The target is an alpha amylase inhibitor from Amycolatopsis.

Target sequence: MTTIWRWTAALAATLGAISLTTAAPAFAAETAKVAPAEAAPSCFSVRQWEDLKITGFRSYAEVKNNCSRAYRVRVIWKLDFDGSCKSVLPGTGFTEWRQGKMPSVDEIRLC

Starting nanobody: QVQLVESGGGLVQPGGSLRLSCAASGFTFGNYHMNWYRQVPGQGLEWVTSIFADGSTSYADSVKGRFTVSRDNPKSTVSLQMNSLKPEDTGVYYCMALDPWDTEPLHWGQGTQVTVSS

The predicted pose of the binder on its target:
Amino acid sequence: MTTIWRWTAALAATLGAISLTTAAPAFAAETAKVAPAEAAPSCFSVRQWEDLKITGFRSYAEVKNNCSRAYRVRVIWKLDFDGSCKSVLPGTGFTEWRQGKMPSVDEIRLC
Amino acid sequence: QVQLVESGGGLVQPGGSLRLSCAASGFTFGNYHMNWYRQVPGQGLEWVTSIFADGSTSYADSVKGRFTVSRDNPKSTVSLQMNSLKPEDTGVYYCMALDPWDTEPLHWGQGTQVTVSS
Repeated sequence: MTTIWRWTAALAATLGAISLTTAAPAFAAETAKVAPAEAAPSCFSVRQWEDLKITGFRSYAEVKNNCSRAYRVRVIWKLDFDGSCKSVLPGTGFTEWRQGKMPSVDEIRLC
Repeated sequence: QVQLVESGGGLVQPGGSLRLSCAASGFTFGNYHMNWYRQVPGQGLEWVTSIFADGSTSYADSVKGRFTVSRDNPKSTVSLQMNSLKPEDTGVYYCMALDPWDTEPLHWGQGTQVTVSS
């Protein structure tokens, strides 16, 4: 994938401003290419539970990387926002939660 | 302050055994995932094994069946029993603690040298 970037000098100031007229490399106004959605390898594991807090139920997901290499992954939730993309080292993991009893993990997806 | 102190390294012949220990302090040990990584000469840092807060374990393929990780939460220690050692197991072994809520290591130990040589 060829990354093209565009620098546009800000022609900002009207009071003694420096006019910046630079021949910036043109970025193609290109829609970000969405990589195919792939499930994380089967050596990832997920444990789910829910707990009642003063603010109501929370649904938890603990993700572990049992693989021998790092992956970038996100949690895909049913009935709530998906998680952010995280780099997860071998033998590490993370925990996310969503408000309520209805959210649950759909899958762990590569990103 | 968080401290992780590895011990038990040394020189051993191929086929021999060593037991590494990692003593932890400065955090609630039972809530953390514990890991062993190693720095092999001429290579980068390599994951060896994990023992998660819930007691479950995972191993790199190169050590599976030869190494056994365990934890003793009351003593805040993690141990690595290394059997059938090979020259390629030579390296500096590091203990690492990870908060289950974070993807960044909380702390790395100073390391202990393991040398497998005739």

Every structure and outcome described here is a computed prediction rather than a measurement.

The first mutant combines S50Q and P100H (numbering runs sequentially along each chain). The binder's Ser50, in CDR2, hydrogen-bonds to the backbone of target Gly91, while its Pro100, in CDR3, pairs backbone to backbone with target Thr95. By the model's reckoning, this mutant is a weaker binder than the starting design, which remains the current lead. It has no reliable pose, so disruption of either bond is only a possible cause.

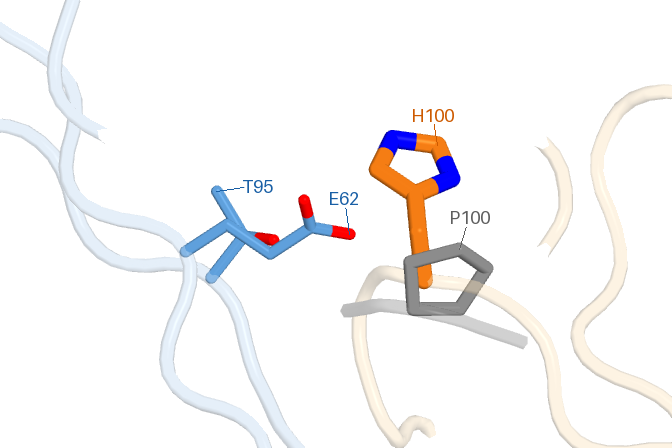
P100H is overlaid on the starting pose, with the old side chain gray, the new one orange, and target Glu62 and Thr95 blue. Dashes in these pictures mark polar contacts in a single prediction; some don't hold up in repeat predictions, and the text doesn't count them.

F52T replaces a CDR2 phenylalanine that rests against target Lys64, Asn66 and Gly91. Given this change, the binder will likely bind the target worse. The model cannot place the mutant with confidence; threonine is probably too small to cover the surface that the ring did.

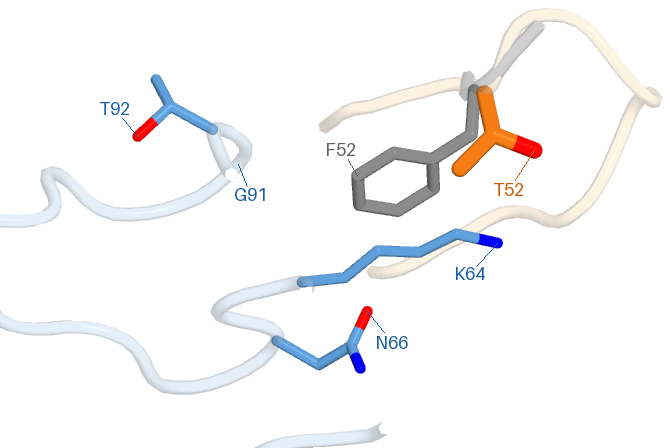
F52T is overlaid on the starting pose beside target Lys64, Asn66 and Gly91.

F52W puts a larger ring in place of the same phenylalanine. Scored against the current lead, its predicted binding is better. The pose shifts, and Trp52 lies against target Lys64, Asn65, Gly91 and Thr92 and hydrogen-bonds to Asn66. The broader indole seems to outweigh losses elsewhere, including the bond from binder Ser56 to target Lys64. This mutant becomes the current lead.

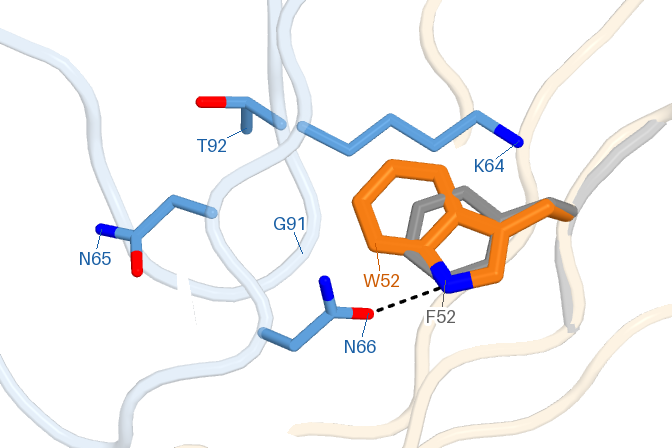
F52W is shown in the new pose among target Lys64, Asn65, Asn66, Gly91 and Thr92.

S50E, S58R and L106I come together. In the lead, Ser50 only grazes target Gly91, Ser58 hydrogen-bonds to target Asn66, and Leu106 brushes target Leu89 and Thr92. For binding, the combination is predicted to be highly detrimental. No dependable pose emerges, perhaps because long, charged side chains fit poorly where the two serines sat.

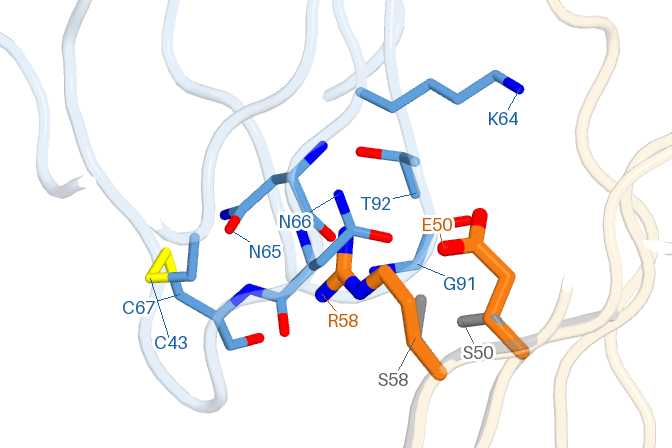
S58R and S50E are overlaid on the lead's pose near target Lys64, Asn66 and Gly91.

N35F, S58V and W101Q alter all three loops. Asn35, in CDR1, bonds to the backbone of target Gly91, Ser58 bonds to target Asn66, and Trp101 leans on target Trp49, Tyr60 and Thr95. Following these changes, the binder is predicted to bind much more weakly, and its placement is uncertain. Losing two hydrogen-bonding groups and a large aromatic face could all contribute.

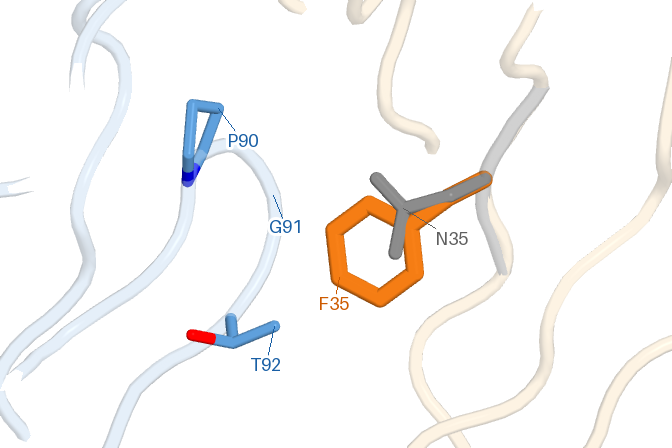
N35F is overlaid on the lead's pose beside target Pro90, Gly91 and Thr92.

S50W, S58T and E104L replace the serines facing target Gly91 and Asn66, along with a CDR3 glutamate that has no lasting target contact. With this mutant, binding is expected to fall sharply relative to the current lead. The model finds no convincing complex. A bulky indole so near the target backbone is a plausible cause, though it is not tested alone.

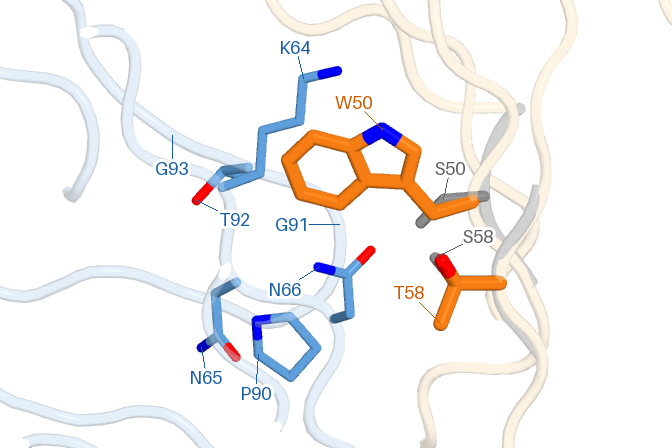
S50W and S58T are overlaid on the lead's pose near target Asn66, Pro90 and Gly91.

N35R, P100D and W101L change the asparagine bonded to target Gly91, a proline now lightly touching target Glu62 and Thr95, and the tryptophan beside target Tyr60. The model rates this mutant a far weaker binder than the current lead and gives it no trustworthy pose. Crowding by arginine, a looser CDR3 and lost aromatic contact are all possible reasons.

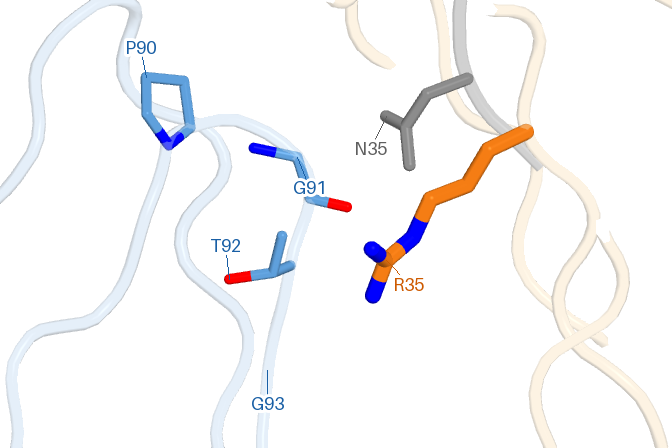
N35R is shown with target Pro90, Gly91, Thr92 and Gly93.

N35R next appears with M96F and L98Q. Alongside Asn35's bond to target Gly91, the binder's Met96 skims target Thr92 and its Leu98 sits against that threonine. With these changes, the binder will likely bind much worse. In a shifted pose, Arg35 meets target Gly91 and Thr92 without the old hydrogen bond, Gln98 bonds to the backbone of target Gly93, and Phe96 has no stable partner. Trp52 loses its bond to target Asn66. The larger residues may push the binder into a poorer fit despite some new contacts.

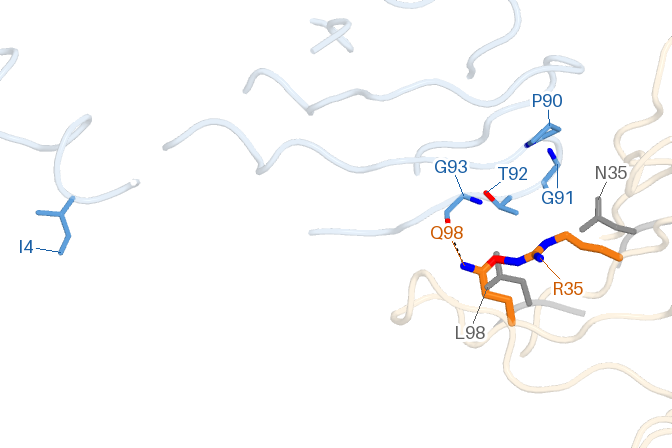
N35R and L98Q are shown with target Gly91, Thr92 and Gly93.

N35D and T103I replace the same asparagine and a CDR3 threonine that just reaches target Gly93. Against the current lead, the mutant's computed binding is judged far worse, with no well-defined pose. One possible reason is that aspartate brings a charge to the interface and cannot donate a hydrogen bond, though the isoleucine may also matter.

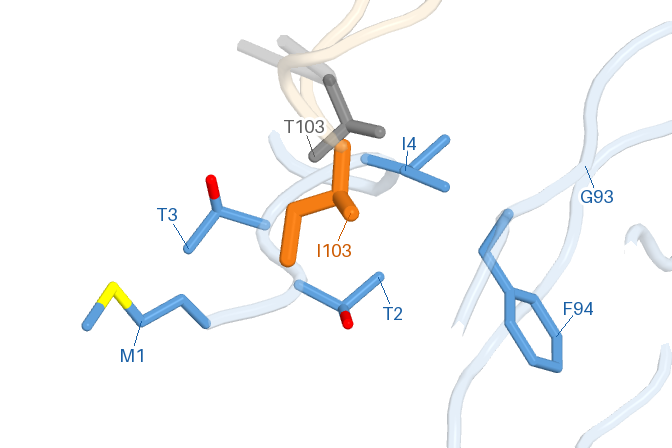
T103I is overlaid on the lead's pose near target Ile4, Gly93 and Phe94.

S50M alone lengthens the serine lying just within reach of target Gly91. The modelled effect on binding is strongly detrimental, and the binder no longer docks reliably. Serine's light contact apparently does not mean there is spare room: methionine probably cannot fit between the two proteins.

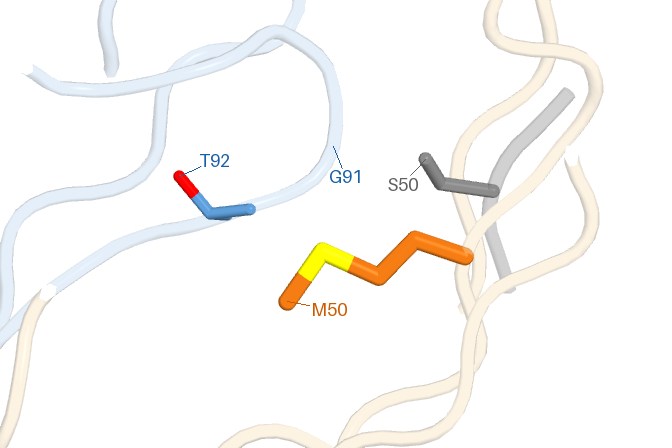
S50M is shown beside target Gly91 and Thr92.

W52E exchanges the indole spanning target Lys64, Asn65, Asn66, Gly91 and Thr92 for an acidic side chain. Following this change, the binder is expected to bind far more weakly. No credible pose forms. Although glutamate could in principle pair with the lysine, this patch seems to need a broad, flat ring.

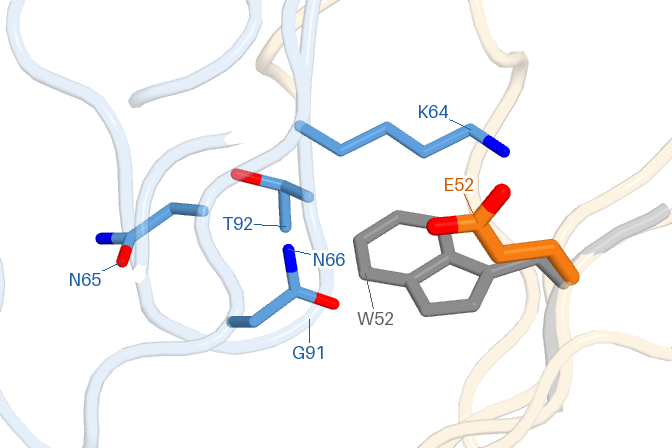
W52E is overlaid on the lead's pose among target Lys64, Asn66 and Gly91.

L98V and E104H both fall in CDR3, where Leu98 contacts target Thr92 and Glu104 has no regular partner on the target. With this pair, binding is expected to increase relative to the current lead. The pose shifts: Val98 keeps the contact with Thr92, binder Met96 now joins it, and framework Trp47 leaves target Cys67. His104 makes no persistent contact. The shorter valine may let the surfaces settle together, but removing a negative charge could also help. Both changes are carried forward.

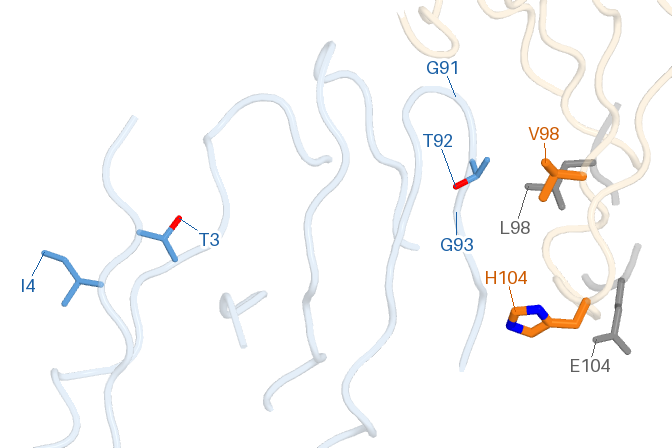
L98V and E104H are shown with target Ile4, Thr92 and Gly93.

N35R and S50G alter two neighbours of target Gly91, the first hydrogen-bonded to it and the second in faint contact. By the model's estimate, the mutant is a much weaker binder than the current lead. Its pose is unresolved. Any room freed by glycine appears not to compensate for arginine, and losing the serine may carry its own cost.

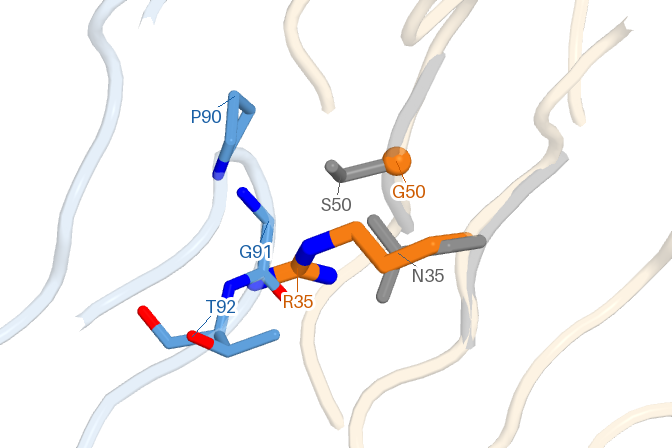
N35R and S50G are overlaid on the lead's pose beside target Pro90, Gly91 and Thr92.

W52E and W101L remove two tryptophans, one covering the target patch around Lys64 and Gly91, the other meeting target Trp49, Tyr60 and Thr95. If given both changes, the binder will likely bind far worse. It cannot be placed reliably. Since W52E was very damaging alone, the cost of W101L remains unclear.

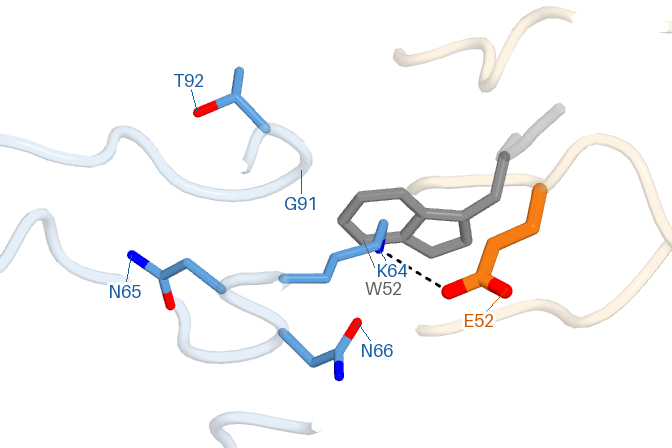
W52E is shown with target Lys64, Asn65, Asn66, Gly91 and Thr92.

N35G, D54S and M96L each replace a contacting residue: Asn35 bonds to target Gly91, Asp54 in CDR2 forms a salt bridge with target Lys64, and Met96 rests on target Thr92. Compared with the current lead, predicted binding is judged better. Gly35 and Ser54 make no sustained contact, and Leu96 only brushes Thr92. The bond from binder His33 to target Glu62 disappears, and Trp52 and Trp101 lose touch with target Asn66 and Trp49, respectively. Framework Trp47, however, gains contact with target Asn66, Cys67 and Gly91. Closer seating of that ring may repay the losses, though no single change can be credited. All three pass into the current lead.

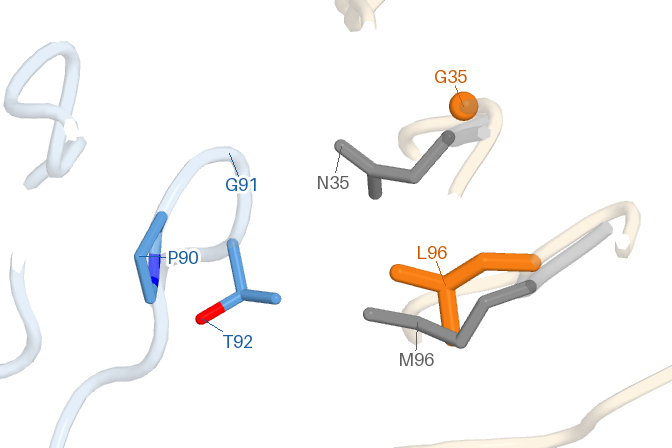
N35G and M96L are shown with target Pro90, Gly91 and Thr92.

P100L replaces the proline that now lies against target Phe94 and shares a backbone hydrogen bond with Thr95. For binding, the change is computed to be severely detrimental. Yet Leu100 keeps both interactions and also reaches target Glu62 and Gly93, so the contacts do not explain the result. Proline's rigidity may help hold CDR3 in shape.

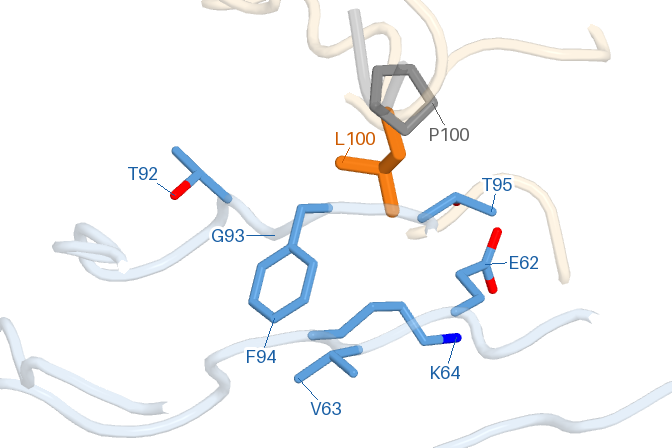
P100L is shown with target Glu62, Gly93, Phe94 and Thr95.

S50G, S56H and L106Y act on a lead in which Ser50 again bonds to the backbone of target Gly91, Ser56 grazes target Lys64, and Leu106 contacts target Thr92. After these changes, the binder is modelled as binding much more weakly, with no settled pose. The missing hydroxyl at position 50 or the bulk of either new ring could be responsible.

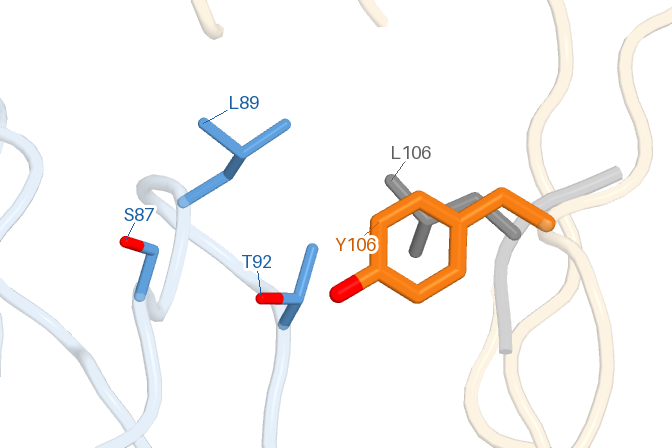
L106Y is overlaid on the lead's pose near target Ser87, Leu89 and Thr92.

W52T, S56W and W101Q redistribute the aromatic residues. Trp52 covers target Lys64, Gly91 and Thr92, Ser56 lies at the edge of that lysine, and Trp101 meets target Tyr60 and Thr95. With this mutant, binding is expected to drop far below that of the current lead. No secure pose is found, suggesting that a tryptophan at position 56 cannot stand in for the two removed.

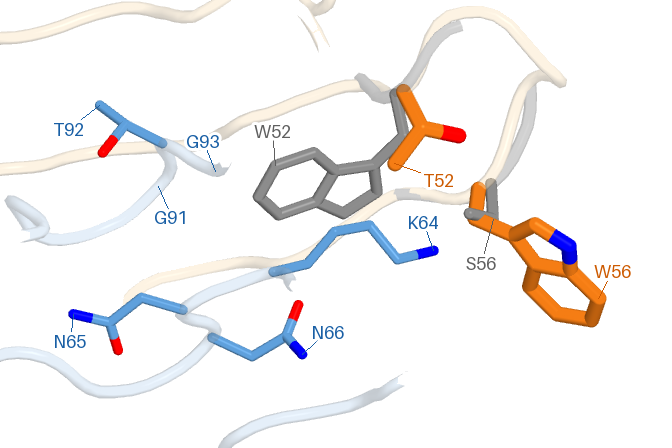
W52T and S56W are overlaid on the lead's pose near target Lys64, Asn66 and Gly91.

The best design overall carries N35G, F52W, D54S, M96L, L98V and E104H. It is predicted to bind far better than the starting nanobody, and its interface is modelled with confidence.

Final sequence: QVQLVESGGGLVQPGGSLRLSCAASGFTFGNYHMGWYRQVPGQGLEWVTSIWASGSTSYADSVKGRFTVSRDNPKSTVSLQMNSLKPEDTGVYYCLAVDPWDTHPLHWGQGTQVTVSS

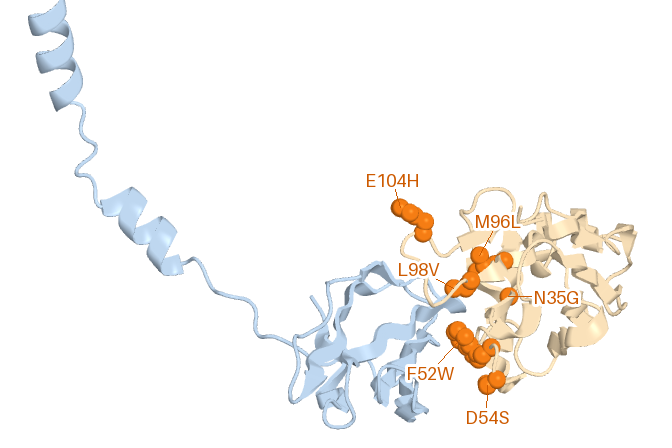
The whole final complex is shown with the target pale blue, the binder pale orange, and side chains that differ from the start as orange spheres.

The predictions favor a binder that fits closely around target Pro90, Gly91 and Thr92, with aromatic rings providing broad contact. Binder Trp47 covers the target loops at Asn66 to Ser68 and Pro90, Trp52 spans target Lys64, Gly91 and Thr92, and Trp101 meets target Tyr60 and Thr95. The evidence is clearest at position 52, where tryptophan outperforms phenylalanine, and threonine and glutamate do poorly. Trp47 is never varied, and Trp101 only alongside other changes.

Among the rings, the favored design supplies hydroxyls for hydrogen bonds: Tyr37 and Ser50 to the backbone of target Pro90 and Gly91, and Ser58 to target Asn66. It keeps proline at position 100, paired with target Thr95, and sets the aliphatic Val98 and Leu106 against target Thr92. Glycine is accepted at binder position 35, and the salt bridge from position 54 is dispensable, at least in combination.

The predictions argue against removing the ring at binder position 52, lengthening Ser50 or exchanging Pro100 for leucine. Less directly, they also disfavor bulky or charged residues at position 35, where the target backbone seems to leave little room.